# A nanobody against a squalene cyclase N-terminal domain-containing protein

The target is a squalene cyclase N-terminal domain-containing protein from lamiids, possibly a single domain of it: MDDGRITISAYDTAWIALIEDVNGSDNPQFPSSLQWIIDNQLPDGSWGEAHFCPYDRLLNTLACVIALKSWTTHEDKIAEGIAIIKTLLDMCKLENVESMICGFEVIFPALLERARNLGIEIPSDTPFVKEICAARDLKFERCSNRSKISLVCASREKL

The starting nanobody, numbered sequentially along its chain: EVQLVESGGGLVQAGGSLRLFCAASGFIFSDNIMAWLRQAPGKRREWVALIAFRGNTVYADSVKDRFTISRDNAKNTVSLQMNSLKPEDTAIYFCARVDLNEETLWGQGTQVTVSS

The predicted pose of the binder on its target:
């Protein structure tokens, strides 16, 4: 992964690291992706590109924390990641969310739910989190088919 | 309904090239990790190549530098360019949609046979 051929996305790497061994469920299918996460935590406890964007940094960091927690490894790095997530949440503002990442209002609450299911304590009662979850709920109400979240997320952007 | 339809397989001489295609329908293509897997006779299905949301790719060591996965989100297709083919690459190749909340879905596969 570090052979200089492509720019590595921490977000993509975290999702790849979550894939379980197709022949058994106890190990990651792509252990080099999990090792990359272990080796590439930034000094402030986050993950992401050198150019700082709080929305992108939040998604990258939360995804990497989820990956480490899912495999029950490196609790010190998890704790550092959780700590910086609070700071990142305070830096995010709703008025810029659509300009940063298409679909952030669906992706971010989904990551929070996965984190909650893993027992990760994320400060979720901030004004930003409440506004993003309300925006997600409103979009789902307009689509009327909440059981097909993946299909809904792609098709409703143009209402 | 979800469909993954592979094409481009066939018989090729060792050292040759093939390009596999997968047409996807029935789901939000850009929201999914896409992959190629293969299964040789008498062997377990194995990962060949994977491409994720922001373009990161992973390759099996046995195909690294010979195979290239790519995706076209506008056309809902994923492809696998296979160069420098070897007899051990002979297998049924499956396109797959990887979903971490549901079972991985794959198509019926396309046969690739590399003669020596």

Every structure and every effect on binding described here is a computed prediction rather than a measurement.

## CDR2 and the target's N-terminal helix

The first mutant carries R54->V in CDR2. The binder's arginine lies against target S9, Y11 and D12, forms a salt bridge with target D56 and hydrogen-bonds to target N60. The prediction: a worse binder than the template, the best design so far. Valine holds only D12 and the pose shifts, probably because it is too short and nonpolar to keep the other partners.

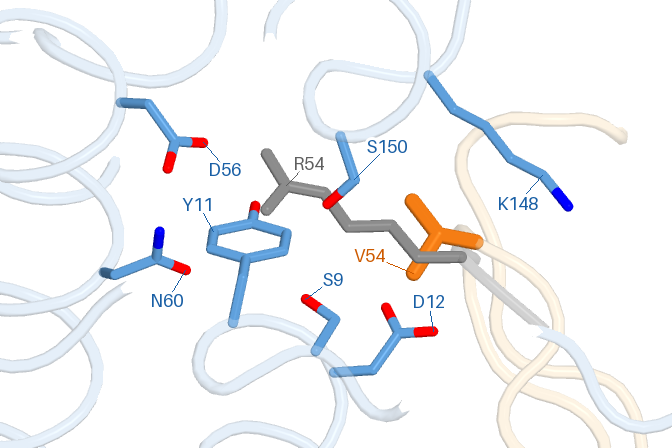
R54->V near target S9, D12, D56 and N60, with the old side chain gray, the new one orange and target residues blue. Here and below, any dashes link polar atoms that lie close in one sampled model; the text counts only contacts that most of the models share.

V58->Y replaces a valine resting on target I16 and F30. The predicted binding outcome, with the template as the point of comparison, is a large loss. Tyrosine keeps I16 but not F30, and binder R54 and G55 each lose a hydrogen bond. The ring seems too bulky for this hydrophobic patch.

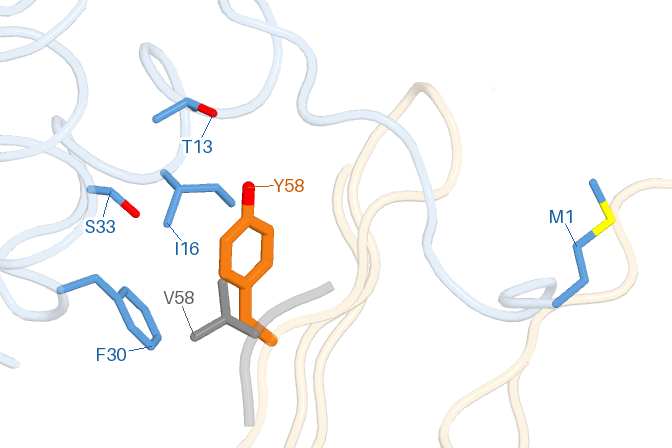
V58->Y beside target I16 and F30.

F53->Y with N56->T alters a ring lying on target Y11 and W15 and an asparagine hydrogen-bonded to target S9, D12 and T13. In terms of predicted binding, the pair is neither a gain nor a loss, and the template stays. Tyrosine only grazes the target, while threonine bonds to S9 and D12 and meets target I16, which may compensate.

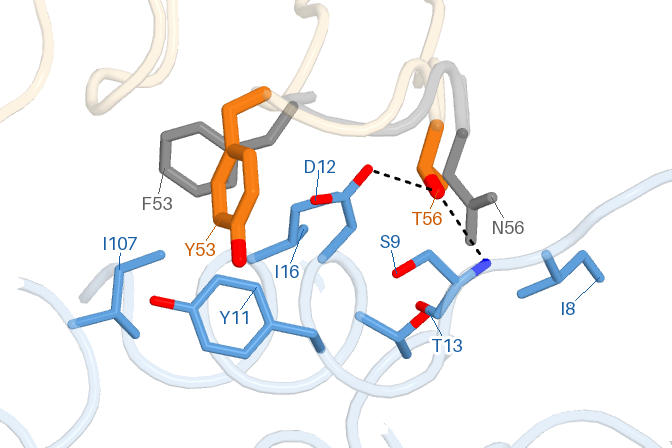
F53->Y and N56->T with target S9, Y11, D12 and I16.

G26->Y and V58->A change a CDR1 glycine that brushes target L151 and the valine on target I16 and F30. This mutant is predicted to perform better than the template, and replaces it. Y26 finds no steady partner, while alanine keeps F30. The pose shifts, and binder W47 trades its hydrogen bond to target Q29 for one to the backbone of target E20. A smaller residue at 58 may permit this settling, although the two substitutions are not separated.

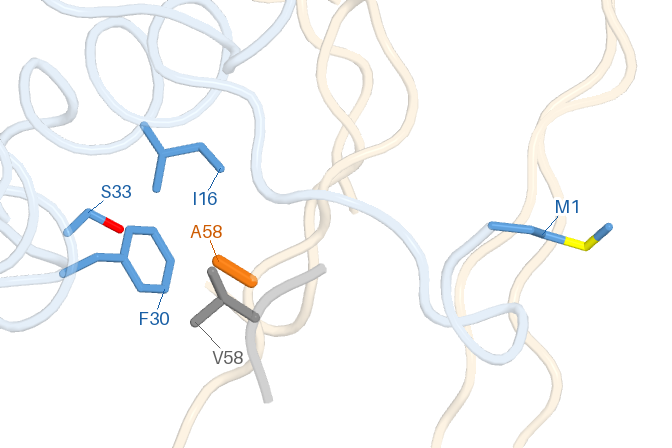
V58->A beside target I16 and F30.

A52->H and F53->Y alter an alanine set against target D12 and a phenylalanine that touches target Y11 and bonds to D12 through its backbone. Against the target, the modelled mutant performs far worse than the template. Histidine engages target Y11, D12 and W15, but Y53 disengages and binder W47 loses target E20, V22 and Q29. Since tyrosine is tolerated in the earlier pair, bulk at 52 is the likelier cause.

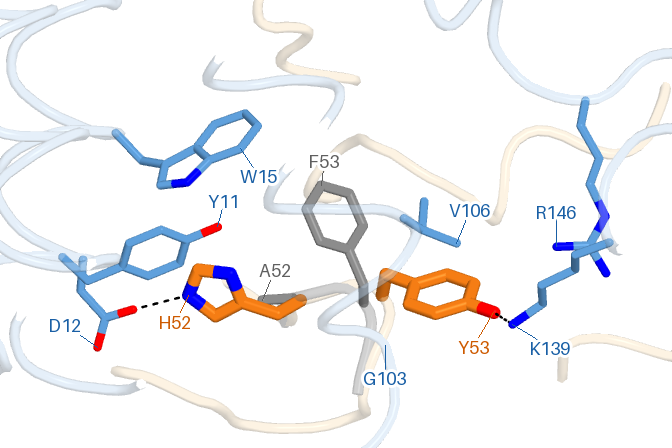
A52->H and F53->Y near target Y11, D12 and W15, with the old binder laid onto the new pose.

## CDR1 and CDR2 around target D12, W15 and I16

I33->L and R54->E change an isoleucine on target W15 and the arginine paired with target D56. The prediction: a better binder, which becomes the template. Leucine keeps W15. Glutamate gives up the salt bridge and sits near the like charges of target D12 and D56, but hydrogen-bonds to target S9. That bond or a better fit of leucine may outweigh the repulsion; neither substitution can be credited alone.

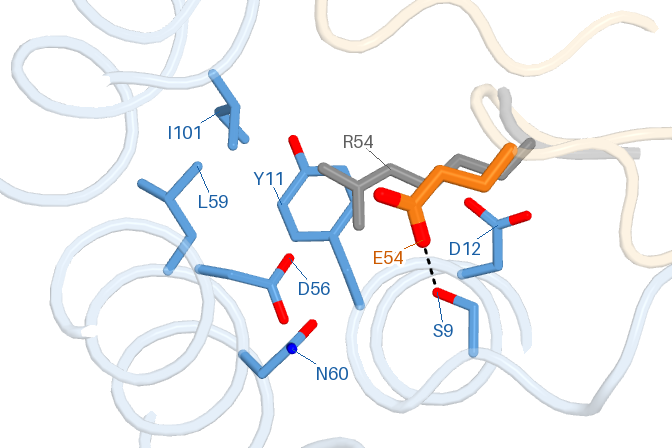
R54->E among target S9, D12 and D56.

A58->W and Y59->M replace the alanine, now on target I16 and F30, and a tyrosine that skims F30. The computed outcome for binding, relative to the template, is a large loss. Tryptophan touches only F30, the pose moves, and binder W47 loses its bond to target E20. As with tyrosine, a large ring at 58 probably props the surfaces apart.

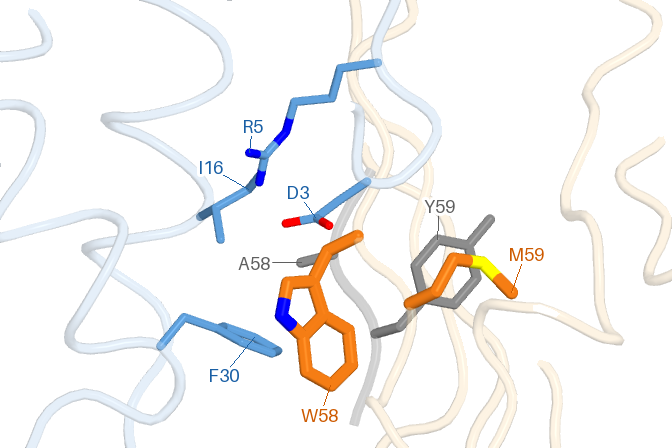
A58->W and Y59->M near target I16 and F30.

D31->L replaces a CDR1 aspartate with no lasting target contact. In terms of predicted binding, it is an improvement over the template and is carried forward. Leucine has no steady partner either, but in the shifted pose binder F53 reaches target I101 and binder N101 reaches target E113, while binder L50 leaves target I16. The effect appears indirect, since no contact at 31 explains it.

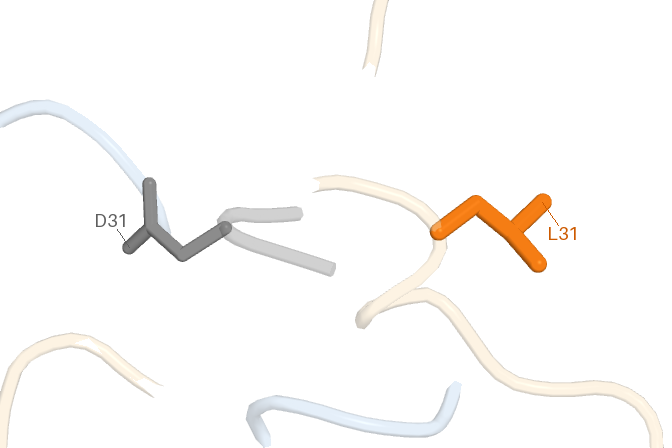
D31->L, with the old binder laid onto the new pose and no target residue close enough to draw.

L33->F and A58->V enlarge a leucine on target W15 and I16 and the alanine on target I16 and F30. This mutant is expected to perform far worse than the template. Phenylalanine exchanges I16 for target D12, valine keeps alanine's partners, and binder W47 again loses its bond to target E20. Added volume at either position could be responsible.

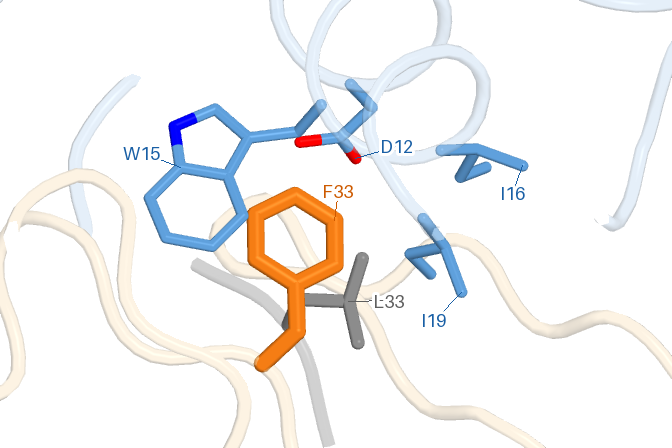
L33->F beside target D12, W15 and I16.

N56->F and T57->D replace an asparagine bonded to the backbone of target T7 and S9, and a threonine in slight contact with target I16. Against the target, the modelled mutant performs far worse than the template. Phenylalanine reaches I16 but cannot make those bonds, and aspartate merely brushes target R5. The binder shifts, losing the W47 bond to target E20 and the F53 contact with target I101. Either the rigid ring or the new charge may displace the loop.

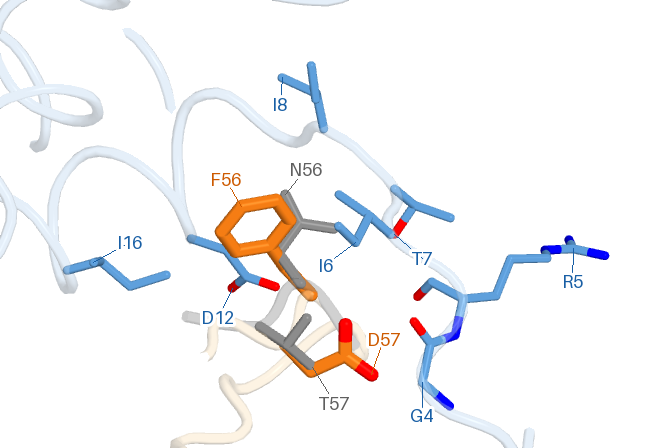
N56->F and T57->D with target R5, T7, I8, D12 and I16.

## CDR3 and the tip of CDR2

D99->Y changes a CDR3 aspartate that grazes target W15. The prediction: no appreciable change in binding, so the template stays. Tyrosine finds target L151, but the pose shifts and binder L100 leaves target L111. Contacts gained and lost seem to cancel.

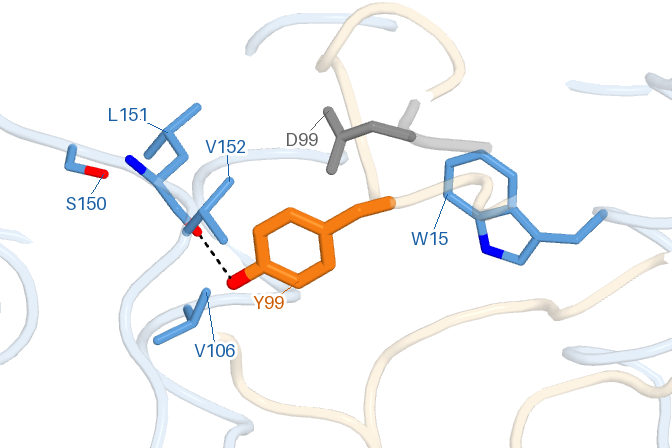
D99->Y near target W15 and L151.

F53->W enlarges the ring lying against target Y11 and I101. Compared with the template, the predicted binding outcome is a wash, and phenylalanine is retained. Tryptophan keeps both partners and the backbone bond to target D12, and adds target I107. There appears to be room here, but little reward for filling it.

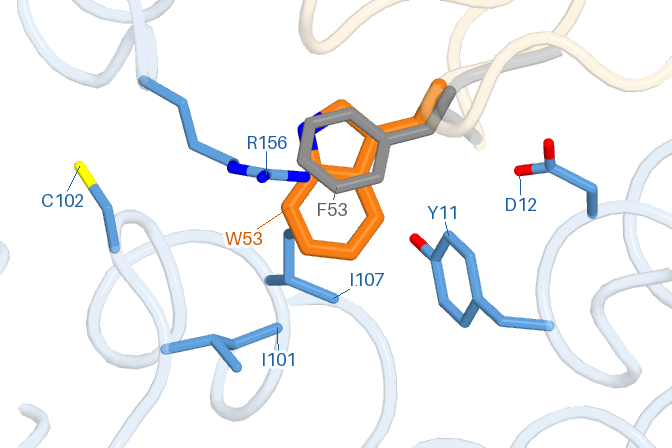
F53->W among target Y11, D12, I101 and I107.

D99->S and N101->R alter the aspartate near target W15 and an asparagine that bonds to the backbone of target A110 and rests on target E113. In terms of computed binding, the pair is a step backward from the template. Serine remains marginal, and arginine touches A110 without the hydrogen bond. Binder L100 also loses its backbone bond to target R114, so looser anchoring of CDR3 is a plausible cause.

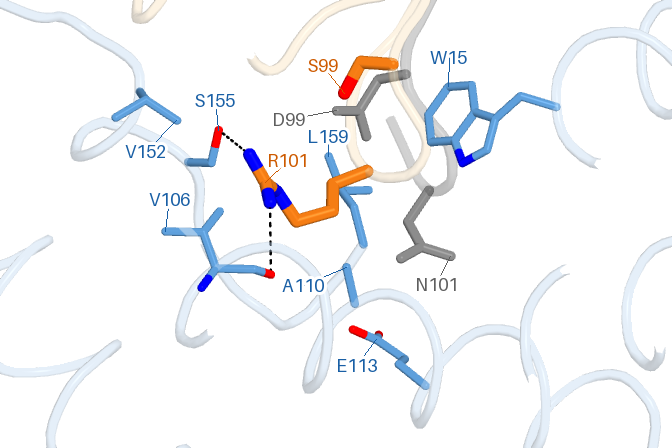
D99->S and N101->R with target W15, A110 and E113.

## The CDR2 residues surrounding target D12

Y26->D and N56->R replace a tyrosine that skims target K148 and the asparagine bonded to target T7 and S9. The mutant is predicted to perform on par with the template and is not kept. Aspartate makes no stable contact. Arginine lies along target I8, D12, T13 and I16 and hydrogen-bonds to T13, which may repay the lost bonds.

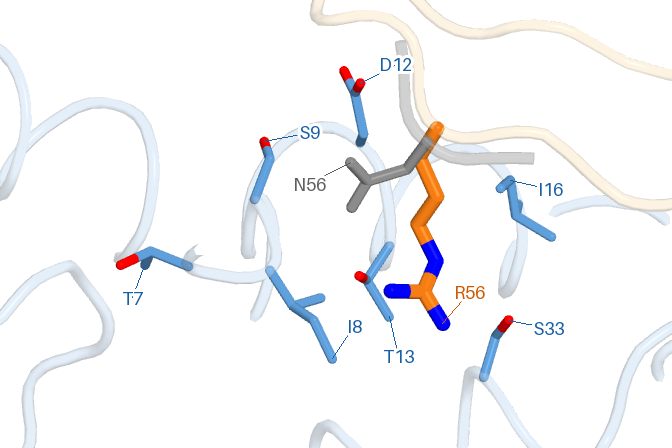
N56->R beside target I8, D12, T13 and I16.

E54->T removes the glutamate that bonds to target S9 while sitting close to the negative charge of target D12. Against the target, the modelled mutant performs worse than the template. Threonine relieves the repulsion and adds a hydrogen bond to D12, yet loses S9, as valine does. Both arginine and glutamate touch S9, suggesting that reach matters more here than charge.

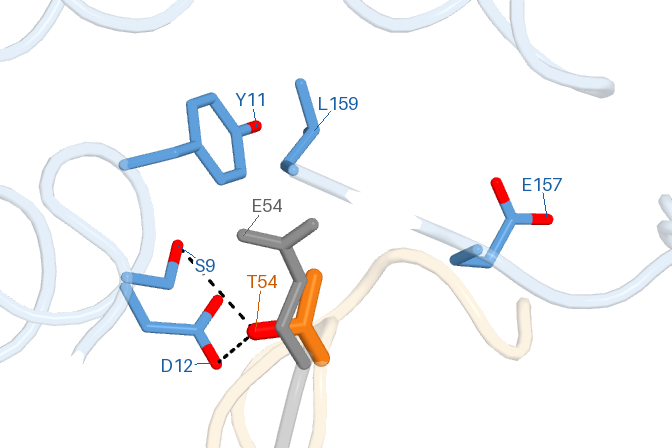
E54->T near target S9, Y11 and D12.

N56->L exchanges the amide bonded to target T7 and S9 for a hydrocarbon of similar size. The prediction: essentially unchanged binding, leaving asparagine in place. Leucine keeps the backbone bond to target D12 and settles against target I8, T13 and I16. Nonpolar contact can apparently stand in for the side-chain hydrogen bonds, so their loss alone is unlikely to explain the result of N56->F with T57->D.

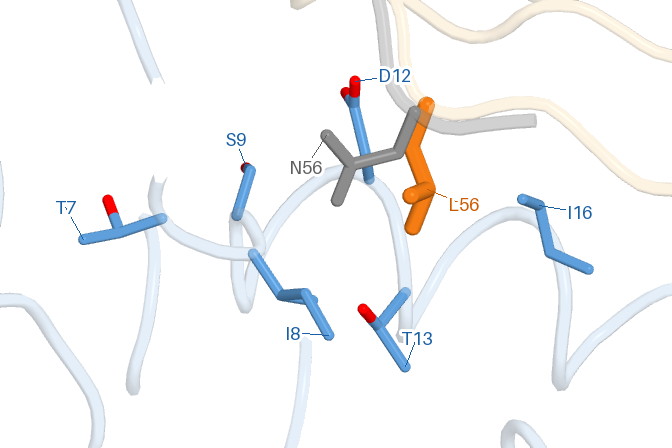
N56->L among target T7, I8, S9, T13 and I16.

A52->M and Y59->I change the alanine against target D12 and the tyrosine at the edge of target F30. The predicted binding outcome, set against the template, is a large loss. Methionine extends to target W15, and isoleucine has no steady contact. As the pose shifts, binder F53 loses its backbone bond to D12 and binder E54 its bond to target S9. This suggests crowding at 52, as with histidine, although the change at 59 may contribute.

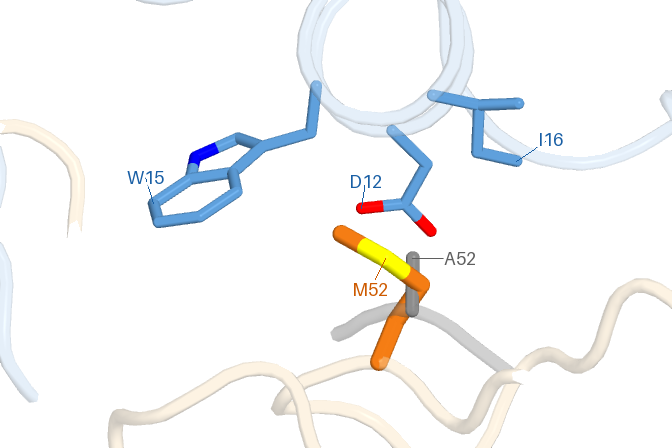
A52->M beside target D12, W15 and I16.

A52->G removes the methyl group that meets target D12. This mutant is expected to perform on par with the template, which keeps its alanine. Glycine hardly contacts D12, so the position probably needs smallness more than any contact of its own.

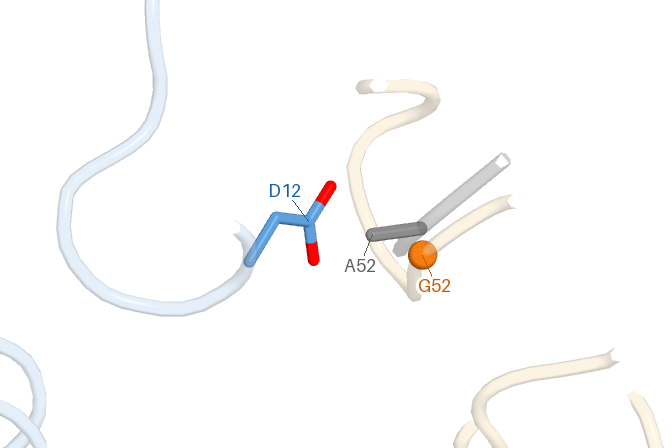
A52->G next to target D12.

## The whole interface

The best design carries G26->Y, D31->L, I33->L, R54->E and V58->A. It is predicted to bind far better than the starting nanobody, with a confidently modelled interface.

Its sequence: EVQLVESGGGLVQAGGSLRLFCAASYFIFSLNLMAWLRQAPGKRREWVALIAFEGNTAYADSVKDRFTISRDNAKNTVSLQMNSLKPEDTAIYFCARVDLNEETLWGQGTQVTVSS

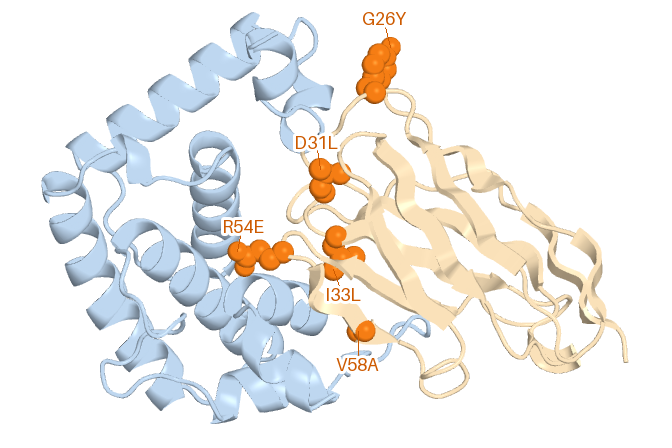
The final complex, with the target pale blue, the binder pale orange and side chains that differ from the start as orange spheres.

The predictions favor a CDR2 whose backbone, from binder position 53 to 56, hydrogen-bonds to target D12. Alanine or glycine suits 52, and an aromatic ring serves at 53. Position 54 does best with a long polar side chain that reaches target S9, rather than valine or threonine. Position 56 is permissive, accepting asparagine or leucine and, in paired substitutions, threonine or arginine.

Around this loop, the favored binder places alanine at 58 against target I16 and F30, and leucine at 33 against target W15 and I16. Framework W47 bonds to the backbone of target E20, while CDR3 residues L100 and N101 hold the target helix from A110 to R114. Leucine is preferred to aspartate at binder position 31, despite lacking a steady contact.

Above all, the predictions disfavor added bulk where the surfaces already meet closely. Every large loss involves a bigger side chain at binder position 52 or 58, or phenylalanine at 56 with aspartate at 57, though only tyrosine at 58 is tested alone. New contacts seem to count for little when they cost hydrogen bonds elsewhere in the interface.